The target was an exosome subunit from Ignicoccus.

Target sequence: MIERVEVTVIIHATEDPEKVMESVFNLLGLNKEDVDEVETLRSRGHHGNPITYVKMVIKGKKAQKALRNIISRMDELEYQILKREMDLRTEGSKLYLRFDKQRAYLNEVSLSTGSDVVRVVAVFKGRVDEGALEKFRRADSAGR

Starting minibinder sequence: QADYESVEDAAEAFRREFGDRGDDEPRMERELRRRAREAYDYLRRRGLVGDMTFERFLAYVELQVYQ

Predicted structure:
């Protein structure tokens, strides 16, 4: 079902990198050891401020677990909105999601349209349609 | 579409176009990634990326846009 999940986050100079990464792992329900690939770039922004770009790739069953952790924990109203907007957030086999970074630090899953986000791209093995996430919203014990 | 002369030139153009919009549209992120592929392919055909992969190019663009 899921080929991989790609996660991107920006760490600003004023932020604690450990807390930002905790936000990411809270969202994914995974540990650092579960990450298959990491790319880190340190650079300066437009105004010369230091910033760090972190992109992580999680593959296979771990990616499916991460997406389930996200989707199963969404507020019902937000999930219904996501379902209606699925075609706006998909391209081919890719689903594009953004989550509030501070809410993720507090171990909450909240979709965001702001700029301070954890970016998640879920790459499916086939086409993404509006029903693609239903399996993740049913009772979590259904897959036992 | 645009004639980029370097990776840095392309990334700056992306920052100007996408950075002022912010991140408040899911379609912006999809469009950014699509356009970045086109720009990378263009620069590669001109021998302007060296051994840089698309993923490294995209990371540099995203860093500039999302800052």

All structures and binding outcomes described here were computed rather than measured, with each effect judged from a predicted complex.

The R15I mutant was a poorer predicted binder than the starting design, which served as the first template. Arg15, in helix 1 of the binder, had rested against His46 in a target loop. Isoleucine is shorter, branched and unable to form side-chain hydrogen bonds, so it may suit this histidine less well. The mutant could not be placed reliably on the target, however, and its contacts were unknown.

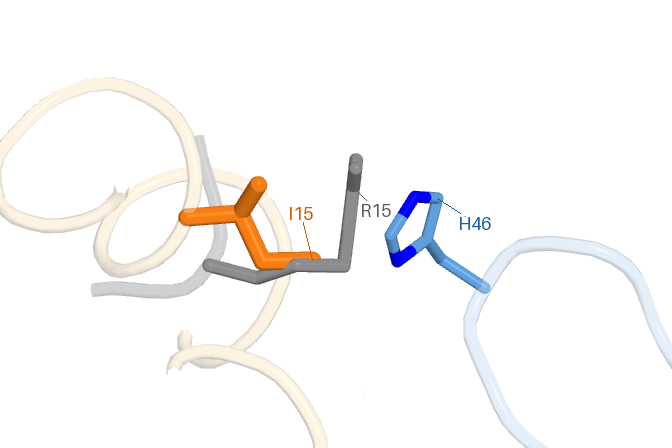
R15I near target His46, with the old side chain in gray, the new one in orange and target residues in blue. The close-ups each come from a single predicted structure, whose polar contacts are dashed; only those that persist from model to model count as bonds in the text.

Combining P26Q with R56Q was predicted to destabilize the complex. In the template, Pro26 of helix 2 lay against target Arg89, and Arg56 of helix 3 formed a salt bridge with target Glu39. A neutral glutamine cannot reproduce that charge pairing, but the binding mode was too uncertain to show which mutation was responsible.

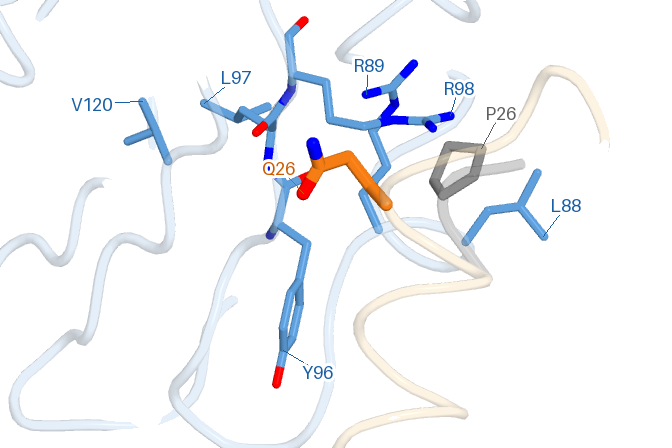
P26Q, with the mutant laid onto the template's pose, near target Leu88, Arg89, Tyr96 and Arg98.

With P26F and R56Q, the modelled interaction was weaker than in the template. Again, no dependable binding mode emerged. The shared loss of Arg56 offered a possible explanation for both double mutants, although both also put a larger residue in place of Pro26. The starting design remained the template.

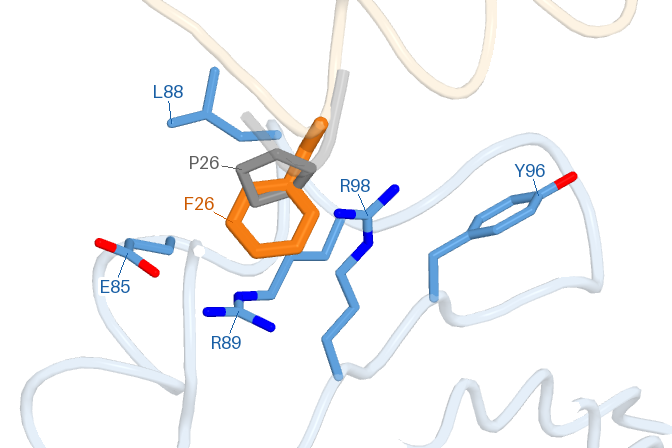
P26F near target Glu85, Leu88, Arg89, Tyr96 and Arg98.

The L58A and Y66H mutations together left predicted binding essentially unchanged and were not retained. Position 58, in helix 3, had no consistent target contact as either residue. Near the end of that helix, Tyr66 had packed against target Ile10 and Arg119, whereas the smaller histidine kept only Arg119. Binder Glu62 gained a salt bridge to Arg119 while binder Glu29 lost one to Arg98, so gains and losses may have balanced.

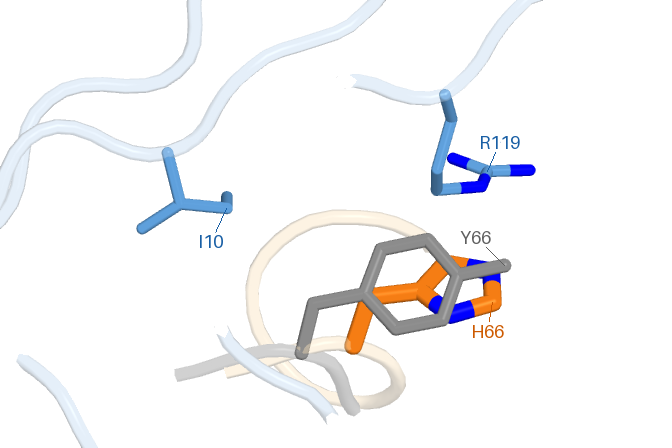
Y66H near target Ile10 and Arg119.

The mutant carrying D23S and L58F was expected to bind about as well as the template and was set aside. In the loop before helix 2, Asp23 had only grazed the target, while serine settled against target Arg98. Phe58 remained uninvolved in the interface. The binder shifted, and its Arg30 gained a salt bridge to Glu91 as its Glu29 lost the one to Arg98, apparently an even exchange.

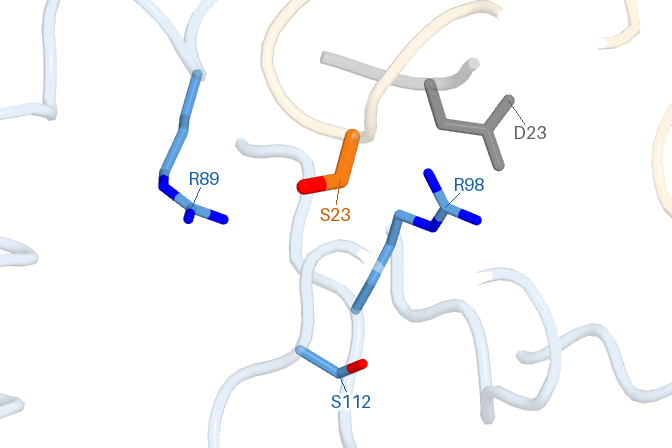
D23S, with the old binder laid onto the new pose, near target Arg89, Arg98 and Ser112.

Introducing E25Y and A59M was predicted to stabilize the complex. Glu25, in helix 2, had made only marginal contact with target Arg98. Tyrosine packed against target Tyr96, Arg98 and Arg119 and hydrogen-bonded to Arg119. In helix 3, Ala59 had reached only target Tyr53, whereas methionine also covered Glu39, Leu41 and Lys55.

An aromatic ring can lie against arginine side chains, and a flexible methionine can adapt to an uneven strand surface, so both plausibly improved packing. Their contributions could not be separated, and the binder's pose also moved. This mutant became the template.

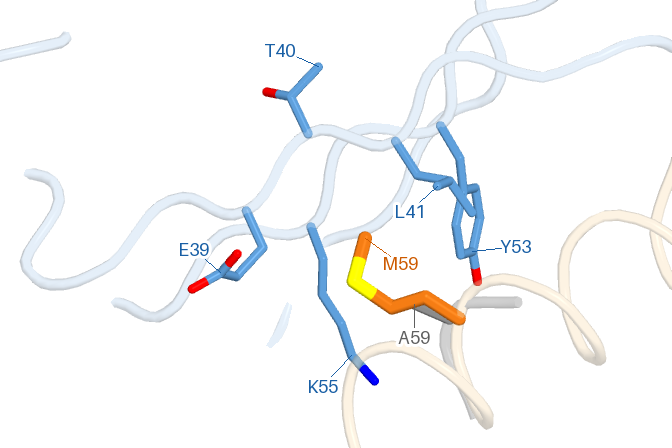
A59M near target Glu39, Thr40, Leu41, Tyr53 and Lys55.

The L63A mutant was a better predicted binder and replaced the template. Leu63, in helix 3, had contacted target Ile10, Ile51 and Tyr53, of which alanine kept only Tyr53. Elsewhere on the binder, Arg15 gained a hydrogen bond to His46, Gln64 gained one to the backbone of Arg44, and Tyr66 came against Tyr53, although Tyr25 lost its hydrogen bond to Arg119. The smaller side chain may have let the helix seat more favorably, outweighing the hydrophobic contact it gave up.

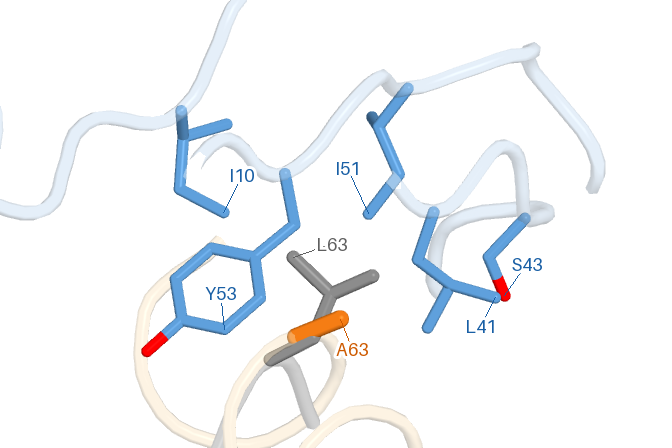
L63A near target Ile10, Leu41, Ser43, Ile51 and Tyr53.

R56K together with E62K weakened the modelled interaction, and neither was kept. Arg56 had paired with target Glu39, hydrogen-bonded to the backbone of Thr40 and lain against Leu41. Lysine preserved the charge but scarcely reached Glu39, suggesting a role for arginine's longer reach and broader hydrogen-bonding group. Further along helix 3, Lys62 still packed against target Tyr53 but lacked the glutamate's hydrogen bond to it and salt bridge to Lys55. Either mutation could have been costly.

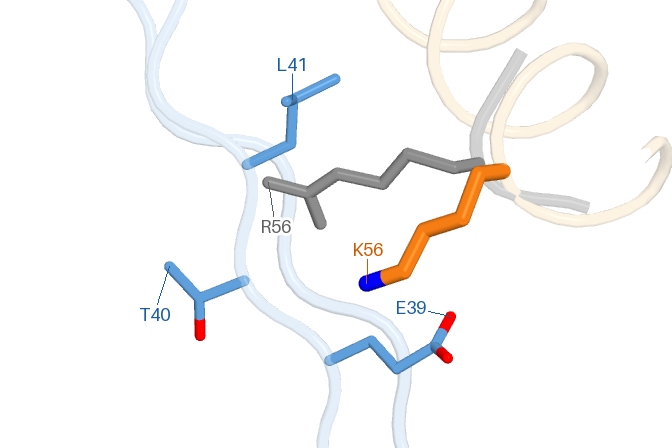
R56K near target Glu39, Thr40 and Leu41.

The mutant with P26A and R30K, both in helix 2, was expected to be a stronger binder. Ala26 kept the proline's packing against target Arg89, Thr90 and Tyr96 and formed a backbone-to-backbone hydrogen bond with Leu88, plausibly helped by the amide hydrogen that proline lacks. Lys30 preserved the arginine's salt bridge to target Glu91 and also packed against that residue. Binder Glu29 gained a salt bridge to Arg119. Neither mutation was tested alone, and both were carried forward in the new template.

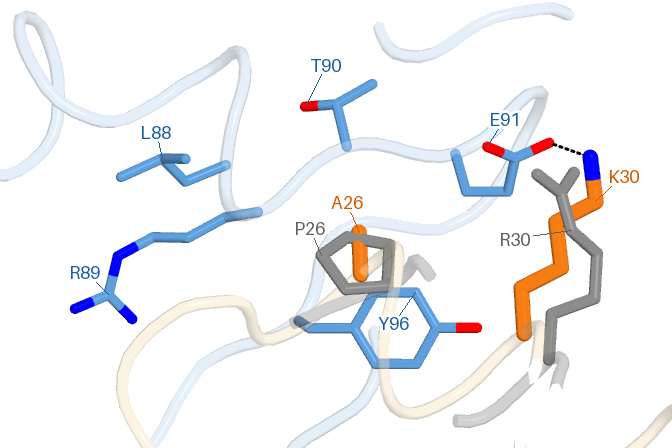
P26A and R30K near target Leu88, Arg89, Thr90, Glu91 and Tyr96.

E29W was predicted to destabilize the complex severely and was discarded. Glu29, in helix 2, had packed against target Tyr96 and formed salt bridges with Arg98 and Arg119. Tryptophan touched Tyr96 and Arg119 but made no salt bridge. The contacts did not establish whether charge mattered, and the large, rigid ring may simply have fitted poorly among these side chains.

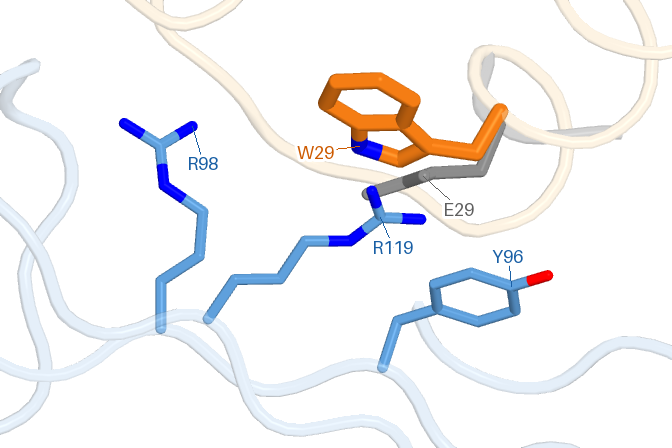
E29W near target Tyr96, Arg98 and Arg119.

The combination of E29D and R56Y gave a much poorer predicted binder, so the template stood. The shorter Asp29 kept target Tyr96 and the salt bridge to Arg98 but no longer paired with Arg119. Tyr56 only brushed target Glu39 and Leu41, giving up the arginine's salt bridge and backbone hydrogen bond. Binder Ala26 also lost its contacts with Leu88, Thr90 and Tyr96. Both helices were thus disturbed, and the cost could not be assigned to one mutation.

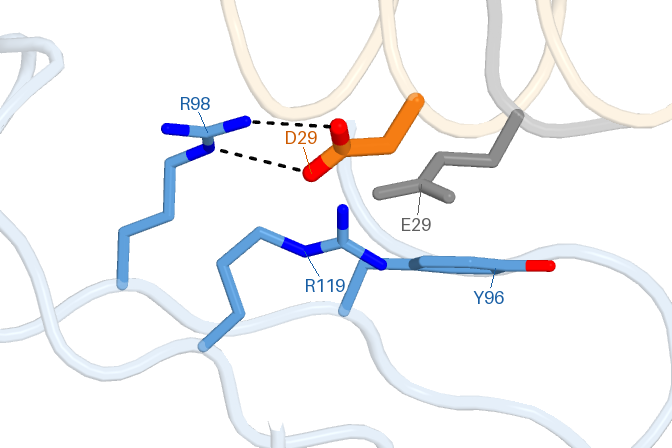
E29D near target Tyr96, Arg98 and Arg119.

E12D made no appreciable difference to the modelled interaction and was not adopted. Glu12, in helix 1, had lain at the fringe of target His46, and the shorter aspartate made no lasting contact. The position appeared too peripheral for this change to matter.

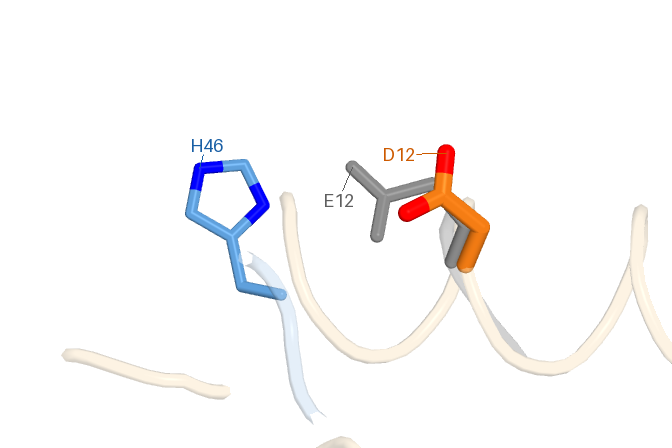
E12D near target His46.

The E62D mutant was expected to be a far weaker binder and was rejected. Aspartate retained both the packing and the hydrogen bond with target Tyr53, but its salt bridge went to Arg119 instead of Lys55. Binder Met59 also lost contact with Lys55. These modest changes did not fully explain so large an effect. One inference was that helix 3 needed the full length of glutamate to engage Tyr53 without disturbing nearby packing.

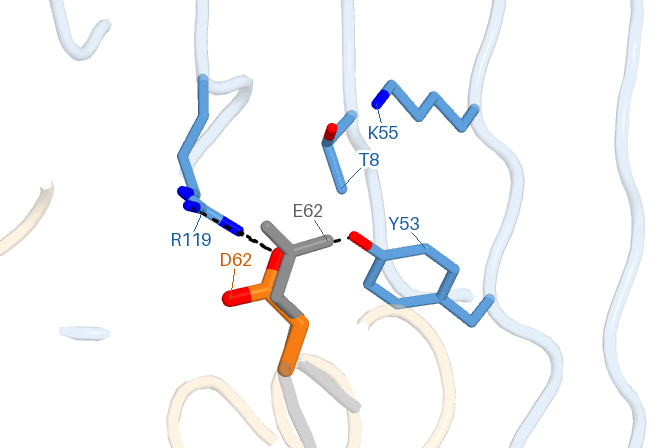
E62D near target Thr8, Tyr53, Lys55 and Arg119.

With E29R and Y66F, the modelled interaction became stronger, and this mutant became the template. Arg29 kept the contact with target Tyr96 but gave up the salt bridges to Arg98 and Arg119 and placed a positive charge near Arg119. Phe66, lacking the tyrosine hydroxyl, packed against target Tyr53 as well as Arg119. Binder Tyr25 regained its Tyr96 contact and its hydrogen bond to Arg119, and binder Glu55 took over the Lys55 salt bridge from Glu62.

Improved aromatic packing may have outweighed the unfavorable charge, although neither mutation was isolated. An acidic residue at position 29 was evidently not essential.

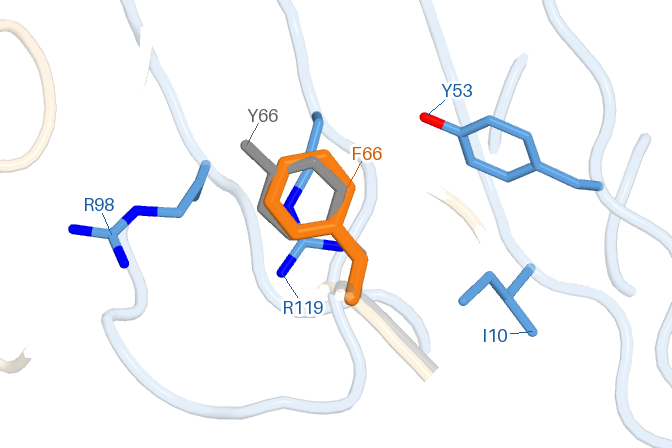
Y66F near target Ile10, Tyr53, Arg98 and Arg119.

R29Q combined with F66R produced a poorer predicted binder and was not carried forward. Gln29 stayed against target Tyr96 and removed the like-charge pairing with Arg119, but Arg66 introduced another with the same residue. Arg66 kept the phenylalanine's packing partners and added hydrogen bonds to target Thr8 and Tyr53. Meanwhile, binder Tyr25 lost its packing against Tyr96 and Arg98 and its hydrogen bond to Arg119, which may have cost more than the new bonds supplied.

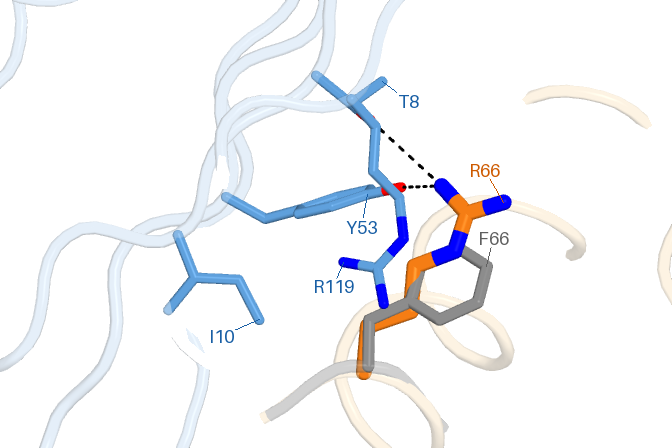
F66R near target Thr8, Ile10, Tyr53 and Arg119.

Pairing K30E with E62D was predicted to destabilize the complex strongly, leaving the template in place. Glu30 lost the lysine's salt bridge to target Glu91, although it gained one to Lys94 and a hydrogen bond to Tyr96. Asp62 again held Tyr53 and paired with Arg119, while binder Tyr25 lost its contacts with Tyr96, Arg98 and Arg119. E62D alone had been highly unfavorable in the previous template, so it could account for the result, and the effect of K30E remained unresolved.

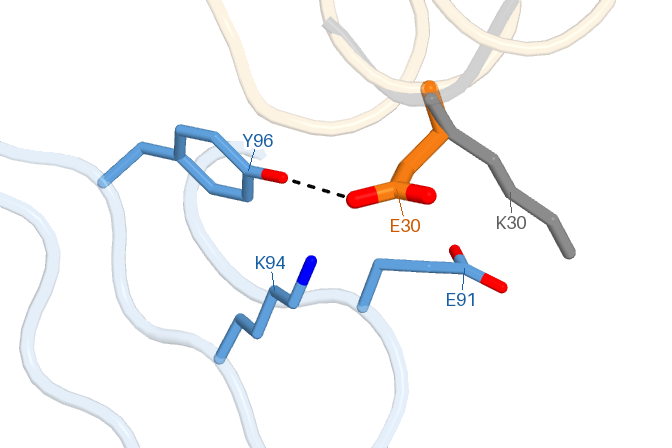
K30E near target Glu91, Lys94 and Tyr96.

The R27A mutant was comparable to the template in predicted binding and did not replace it. Arg27, in helix 2, had only skimmed target Glu91, and alanine had no persistent contact. Binder Tyr25 lost its Tyr96 contact and its Arg119 hydrogen bond without an evident penalty, suggesting that neither was indispensable by itself.

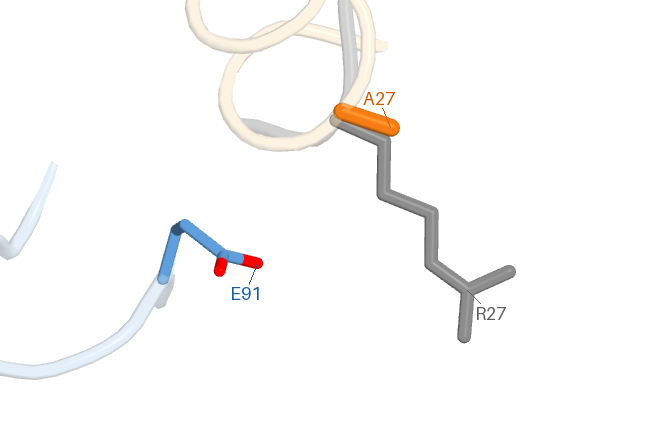
R27A near target Glu91.

The best design overall carried E25Y, P26A, E29R, R30K, A59M, L63A and Y66F. It was a far better predicted binder than the starting design, and its interface was modelled with confidence.

Final sequence: QADYESVEDAAEAFRREFGDRGDDYARMRKELRRRAREAYDYLRRRGLVGDMTFERFLMYVEAQVFQ

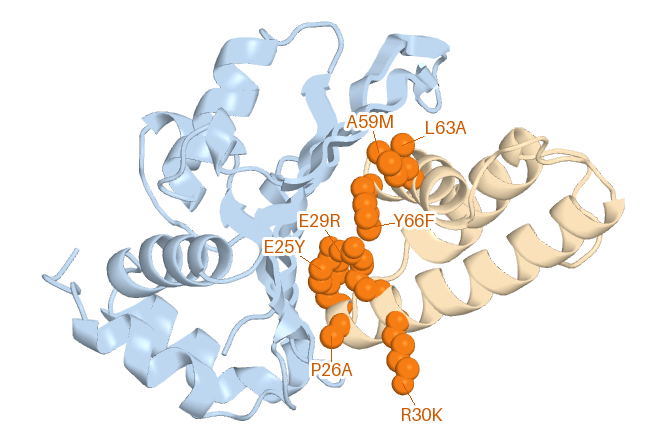
The final complex, with the target in pale blue, the binder in pale orange and side chains that differ from the start as orange spheres.

Taken together, the predictions favored a binder whose helix 3 covered the target strands around Leu41 and Tyr53. The preferred residues were a long, flexible methionine at position 59, a small alanine at 63, a glutamate at 62 to hydrogen-bond with Tyr53, and a nonpolar ring at 66 against Tyr53 and Arg119. Arginine at 56 engaged target Glu39 and the Thr40 backbone, and every mutant lacking it was a poorer predicted binder, though each carried a second mutation. Binder Glu55 paired with target Lys55, while binder Arg15 and Gln67 held the His46 loop.

On helix 2, the predictions favored an aromatic residue at 25 against target Tyr96 and Arg98, a small residue at 26 beside Arg89 and Thr90, and a lysine at 30 facing Glu91, with a long, flexible arginine accommodated at 29. These preferences, like those at 59 and 66, rested on paired mutations. Binder positions 12, 23, 27 and 58 tolerated the changes tried. The clearest things to avoid were aspartate at 62 and tryptophan at 29, each highly unfavorable on its own in the predictions, followed by isoleucine at 15 and the bulk of leucine at 63.